How does a small helical protein hold on to a surface where charges, exposed backbone and greasy side chains lie side by side? That is the problem at this site on an XRE family transcriptional regulator from Cupriavidus. Nonpolar patches reward burial, while polar groups need a new partner for the water they give up.

The target sequence: MASLRQNFAHNLKRLREARGMSQDDLATSLNSDRTSISRIERTAPNVALDKVGLLAVALGVDARQLLSAKMSEASLTASHVTPPTPEDVGAAVRRYRDAAGISQKELGDRVALDRNHISRIEVGSTNIALDTLEKVATALGVSAADLLIPK

The starting design, a 90-residue minibinder: QLEEVFREVAPLLKSPEEQELFFKFERENPGFFRRLYRASMRQFERLVKRSGGKDPEKIEARVRYRLNQLILYYFRRFGSEVFEEERRRQ

Modelled complex:
């Protein structure tokens, strides 16, 4: 199974090319140089969600589609869904944790993070990256996409 | 040109005070929005070429809309200070 990182890197390249954008053009959206996009597409690094959201806006796509294992041809059509804030993601984590009936400590134990780290994620004071998003979603029995749906 | 893009975005802002903050944001990031505009023009040219010259008005509208949304997103969400800090970390 492809990781969340691999999904993102693959989908980023595919969508960027569909939009007619060079790596340099897309890097301008990050106020950065071309090597940051090249590195993401080549090495699939553990990218922070704020950067994922900014790239989704630049490409006119839902951030959930960038993380999908199978980005459909319909996803190549422009979307205008605002990416979630760290507060939105944190609220989703809390909702699913409460629904699962587990404590912050228990969730932390499942993902090898201490309780204080889970608390900071839930209040939105931490900009988590793809690996943490994936581990938390798995521990809660939901998809990474479910955690990106604001309420 | 870039001035035309700002004229298209400014009416989407609710008040003269918000518009002043928007133009201040642009002034504090000299060249950044110009680079975004140039990148969108290159994108437009590539898409027109790929289409064989078909429906350039539709392609321009789509590219312009995305540029406007990106400018609004930068204005409302980030600010130069946040992006300068993030760039330094990279």

All structures and binding effects described here come from computer prediction, not laboratory measurement. At the start, the binder's second helix lies along the target from Glu17 to Asn31, and its third helix covers the target's Leu54, Val57 and Ala58. Each step applies one or more swaps to the running best.

Where L36V is made, the binder's predicted affinity falls sharply. Binder Leu36, on the second helix, rests against target Thr28, but with valine the complex has no reliable predicted arrangement. Valine branches right beside the backbone, which may suit this helical position poorly. Leucine stays.

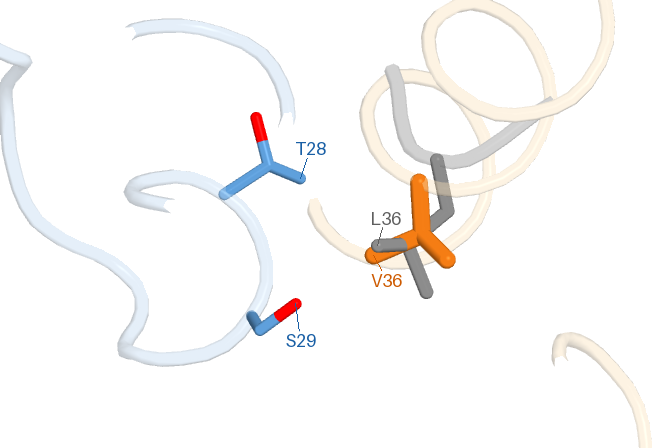
L36V beside target Thr28 and Ser29, with the old side chain gray, the new one orange and target residues blue. Here and below, any dashes link polar atoms that lie close in one sampled model; only those that persist from model to model count as bonds in the text.

Engineered into the running best, L36Y/L47W/Y74W is predicted to loosen binding greatly. Besides Leu36, this replaces binder Leu47, which lies against target Arg19 and Gly20, and Tyr74, which touches target Leu54 and hydrogen-bonds to the Ser29 backbone. No convincing complex emerges. The larger rings may crowd the interface, though no single swap can be blamed, and all are dropped.

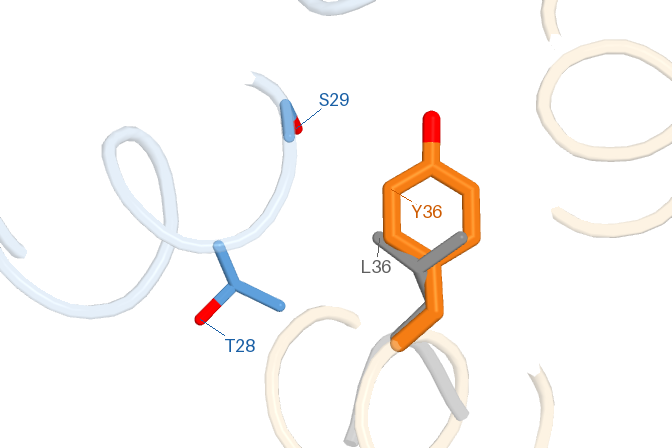
L36Y near target Thr28 and Ser29, with the variant overlaid on the earlier design's pose.

F32T/R77S/Q90W is expected to weaken the complex severely. Binder Phe32 sits against target Asn31, Arg77 only grazes target Thr85 and Pro86, and the terminal Gln90 has no lasting partner. Losing the phenyl ring is a plausible cause, but the swaps come together and the variant cannot be placed reliably. The starting design remains the running best.

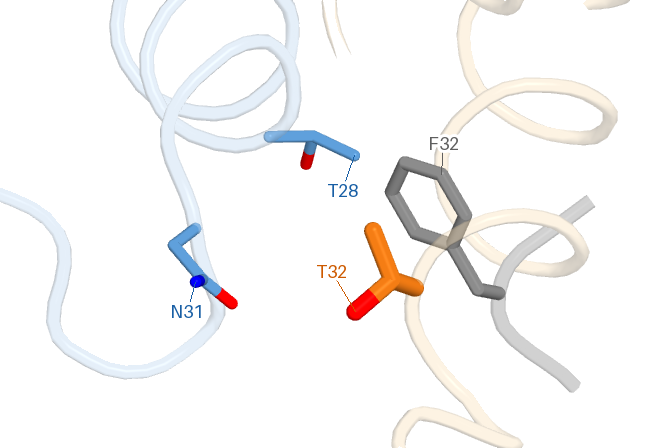
F32T with target Thr28 and Asn31.

What R35K/R62E/Y74L does to predicted binding is improve it. On the third helix, Leu74 keeps the contact with target Leu54 but gives up tyrosine's hold on target Ser29. On the second, Lys35 loses arginine's hydrogen bond to target Asn31 and merely brushes Thr28. Binder position 62 has no regular contact before or after, while nearby Arg66 now reaches target Gly60. The lost hydrogen bonds thus seem dispensable, although which swap brings the gain is unresolved. All three carry forward.

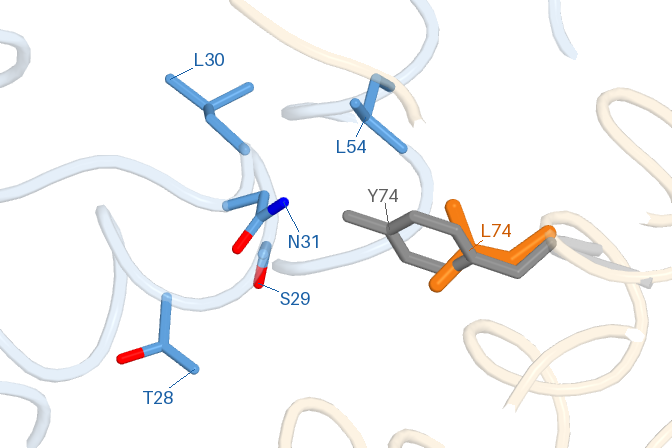
Y74L among target Thr28, Ser29, Leu30, Asn31 and Leu54.

R42M is strongly unfavorable for modelled binding. Binder Arg42, on the second helix, forms a salt bridge with target Asp25. Methionine is also long and flexible but carries no charge, and the variant finds no dependable placement. This suggests that the charge pairing matters, and arginine stays.

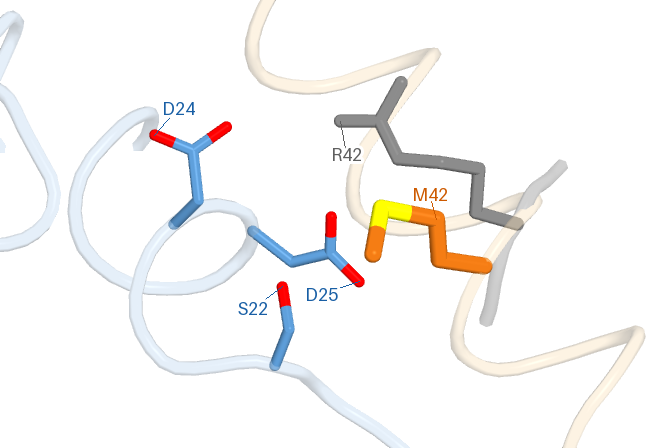
R42M overlaid on the earlier design's pose, near target Ser22, Asp24 and Asp25.

Where R66W is made, computed affinity drops steeply. Binder Arg66, on the third helix, touches target Arg19 and Gly60, which puts positive charges close together. Tryptophan would remove that repulsion, yet it yields no trustworthy complex. Perhaps a flexible chain fits here where a rigid ring cannot. The swap is discarded.

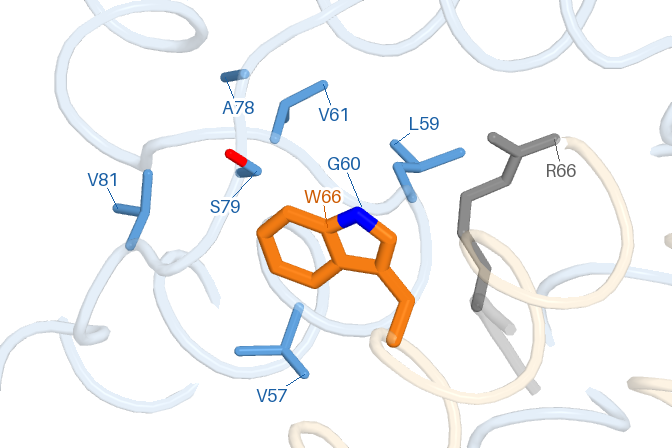
R66W with target residues including Val57, Leu59, Gly60 and Ala78.

Introduced into the running best, Q69N tightens predicted binding. The third-helix glutamine only skims target Val57, whereas asparagine, one methylene shorter, settles against target His80. Binder Arg66 also gains target Leu59, while binder Gln43 loses its hydrogen bond to the target's Arg19 backbone. The shorter amide may let this helix seat more comfortably. Asn69 is kept.

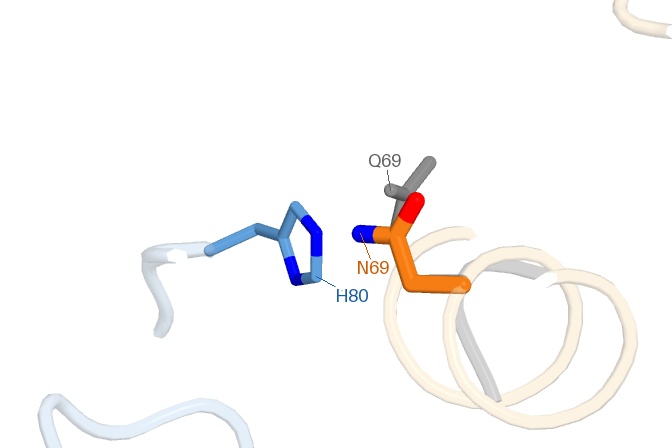
Q69N next to target His80.

R77L is expected to weaken the complex. Binder Arg77, farther along the third helix, has only glancing contact with target Asp50 and Pro86. Leucine leans on target Leu54 instead, and binder Gln43 recovers its hydrogen bond. A positive charge near the acidic Asp50 may be worth more than that nonpolar contact, even without a settled salt bridge. Arginine remains.

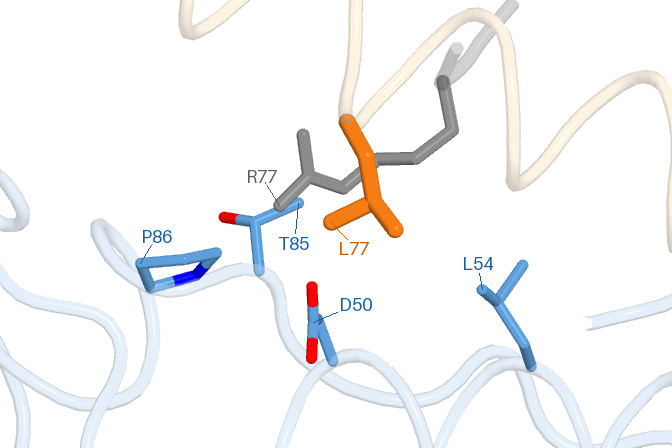
R77L with target Asp50, Leu54, Thr85 and Pro86.

Relative to the running best, Y65R/Y73S/R77N greatly reduces predicted binding. All three sit on the third helix: Tyr65 lies against target Ser79 and His80, and Tyr73 covers target Leu54, Val57 and Pro83. The variant has no credible bound arrangement. Serine probably leaves that nonpolar patch uncovered, though its effect cannot be separated from the loss of Tyr65 or Arg77. None is kept.

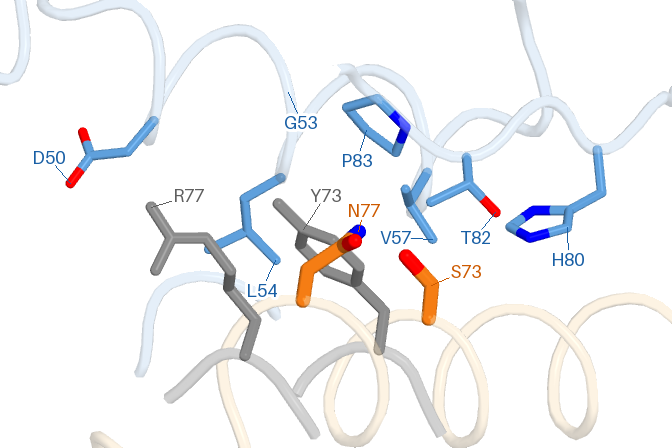
Y73S and R77N overlaid on the earlier design's pose, with target residues including Asp50, Leu54, Val57 and Pro83.

R66F is highly unfavorable for computed binding. By now binder Arg66 touches target Arg19, Leu59, Gly60 and Ala78, and phenylalanine leaves the docking uncertain, as tryptophan did. Together these steps suggest that arginine's reach, flexibility or polar tip outweighs the cost of a like-charged neighbor. It stays.

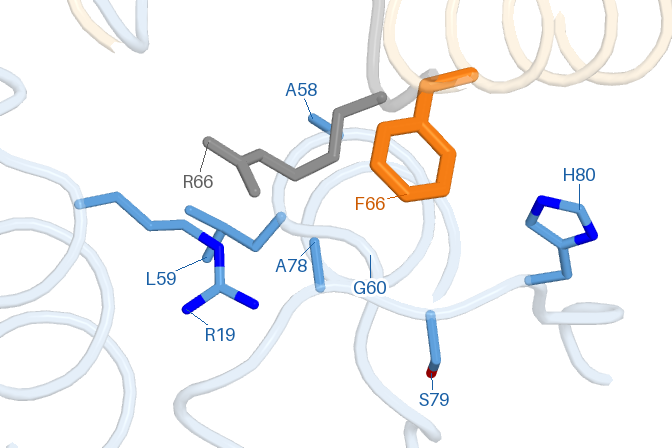
R66F with target residues including Arg19, Leu59, Gly60 and Ala78.

Where P30R is made, predicted affinity climbs. Neither proline nor arginine at this second-helix position holds a contact with the target, but elsewhere binder Arg77 now forms a salt bridge with target Asp50. Proline restricts the backbone, so replacing it might adjust how the helices sit; the added charge could also contribute. Arg30 joins the running best.

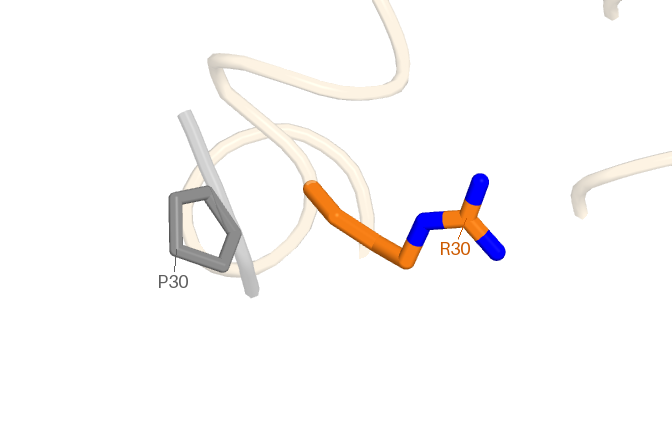
P30R, with no target residue near enough to draw.

Built into the running best, L74K/R77L/F78Y loosens modelled binding. Binder Lys74 still touches target Leu54 and adds a hydrogen bond to the target's Ser29 backbone. Tyr78 hydrogen-bonds to target Asp50, where phenylalanine had no partner. Leu77 meets target Asp50 and Leu54 but cannot keep the salt bridge. Binder Leu70 and Tyr73 gain packing, while Arg66 loses target Ala78 and Asn69 loses target His80. The missing charge at 77 is a reasonable suspect, since R77L also hurt alone, but the other swaps may share the blame. The set is dropped.

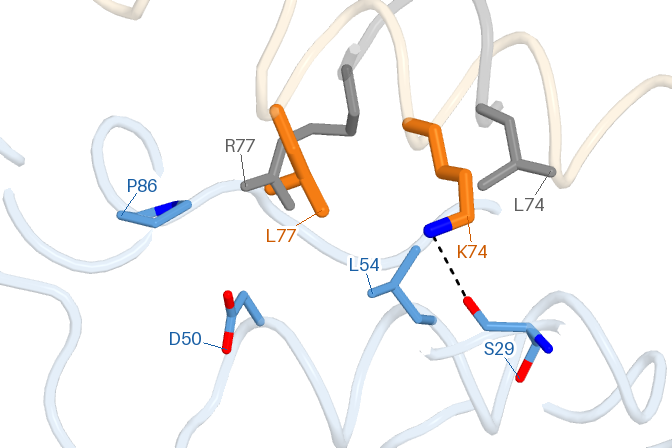
R77L and L74K with target Ser29, Asp50, Leu54 and Pro86.

R34L is expected to leave the complex about as strong as before. Neither side chain at this second-helix position engages the target, and binder Arg66 loses touch with target Ala78 at no evident cost. The running best keeps Arg34.

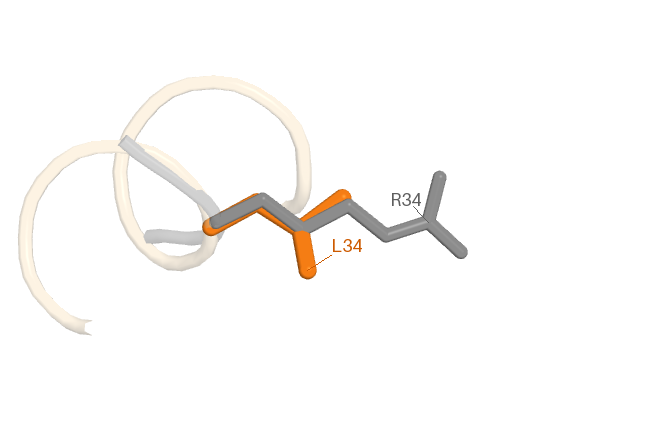
R34L, with no target residue close enough to show.

What L36A does to predicted binding is reduce it. Binder Leu36 now rests on target Thr28 and Ser29. Alanine scarcely reaches Thr28, and a new contact between binder Phe32 and target Ser29 apparently does not compensate. The penalty is milder than valine's, albeit in a different background, so shape or helix preference probably matters alongside size. Leucine is retained.

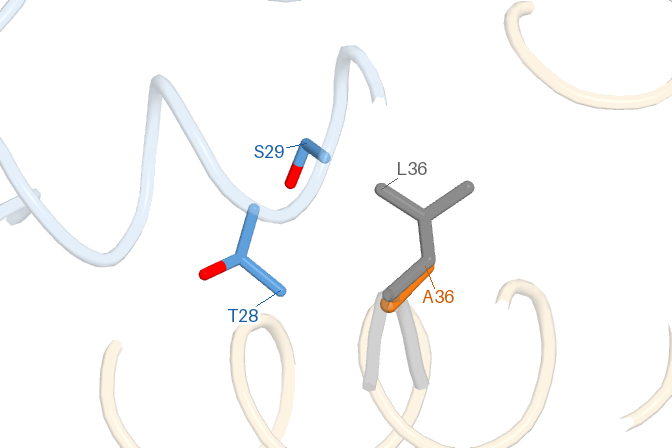
L36A beside target Thr28 and Ser29.

R46K/L70I/L74A is very unfavorable for predicted binding. Binder Arg46 both pairs with target Asp25 and hydrogen-bonds to the target's Gly20 backbone, a double role that lysine may struggle to fill. Isoleucine reshapes the side chain that fits against target Ser29, Val57 and Ala58, and alanine shortens the one touching target Leu54. With no reliable complex to inspect, their shares of the loss are unknown. All are discarded.

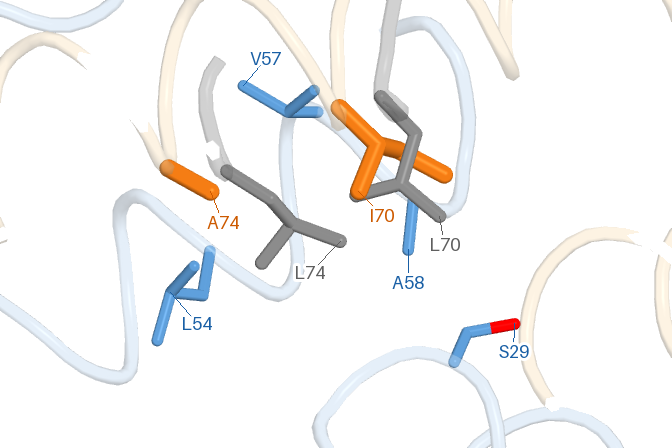
L70I and L74A with target Ser29, Leu54, Val57 and Ala58.

Where F78Y is made alone, computed affinity is essentially preserved. Neither ring on the third helix keeps a contact with the target, so the earlier hydrogen bond to target Asp50 seems to depend on the accompanying swaps. Phe78 stays.

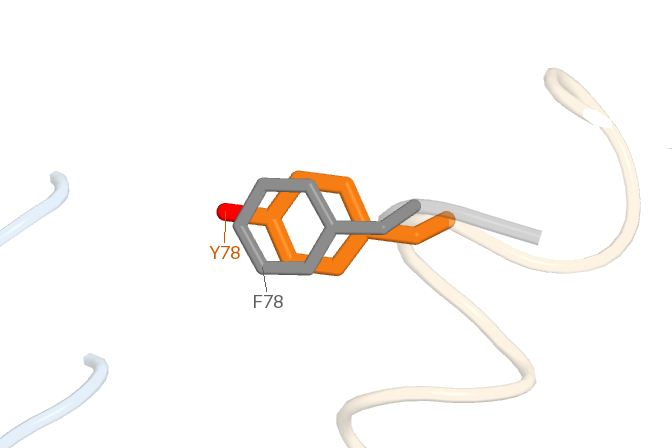
F78Y, with no target residue within drawing range.

The best design overall carries P30R/R35K/R62E/Q69N/Y74L and is predicted to bind far better than the start, with a confidently modelled interface.

Its sequence: QLEEVFREVAPLLKSPEEQELFFKFERENRGFFRKLYRASMRQFERLVKRSGGKDPEKIEAEVRYRLNNLILYLFRRFGSEVFEEERRRQ

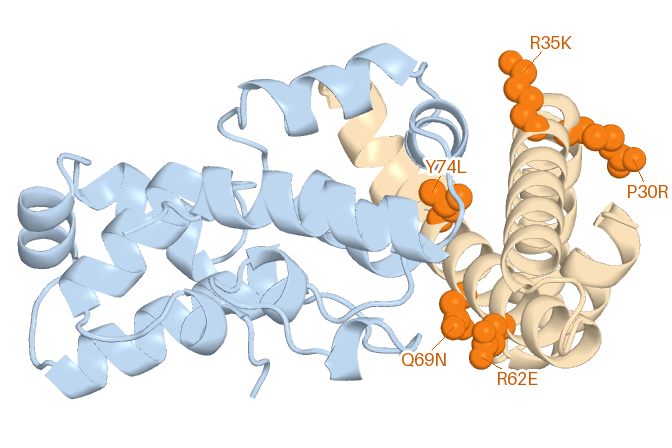
The final complex, with the target pale blue, the binder pale orange and side chains that differ from the start as orange spheres.

The predictions favor a binder that meets this target with two helices. On the binder's second helix, Arg42 and Arg46 pair with target Asp25, while Arg46 and Arg50 hydrogen-bond to the target's backbone. Binder Phe32, Leu36 and Leu47 supply packing, with leucine preferred over valine or alanine at 36. On the third helix, Leu70, Tyr73 and Leu74 cover the nonpolar patch around target Leu54 and Val57, and Tyr65 and the short amide of Asn69 meet target His80. Arginine is favored at binder position 66 and, facing target Asp50, at 77. Away from the interface, arginine does better than proline at 30.

The evidence is most direct at binder positions 30, 36, 42, 66, 69 and 77, which are each changed alone; the other roles rest on modelled contacts or grouped swaps. The predictions argue against putting aromatic rings at 66, shortening Leu36, or trading the arginines that face the target's aspartates for nonpolar side chains.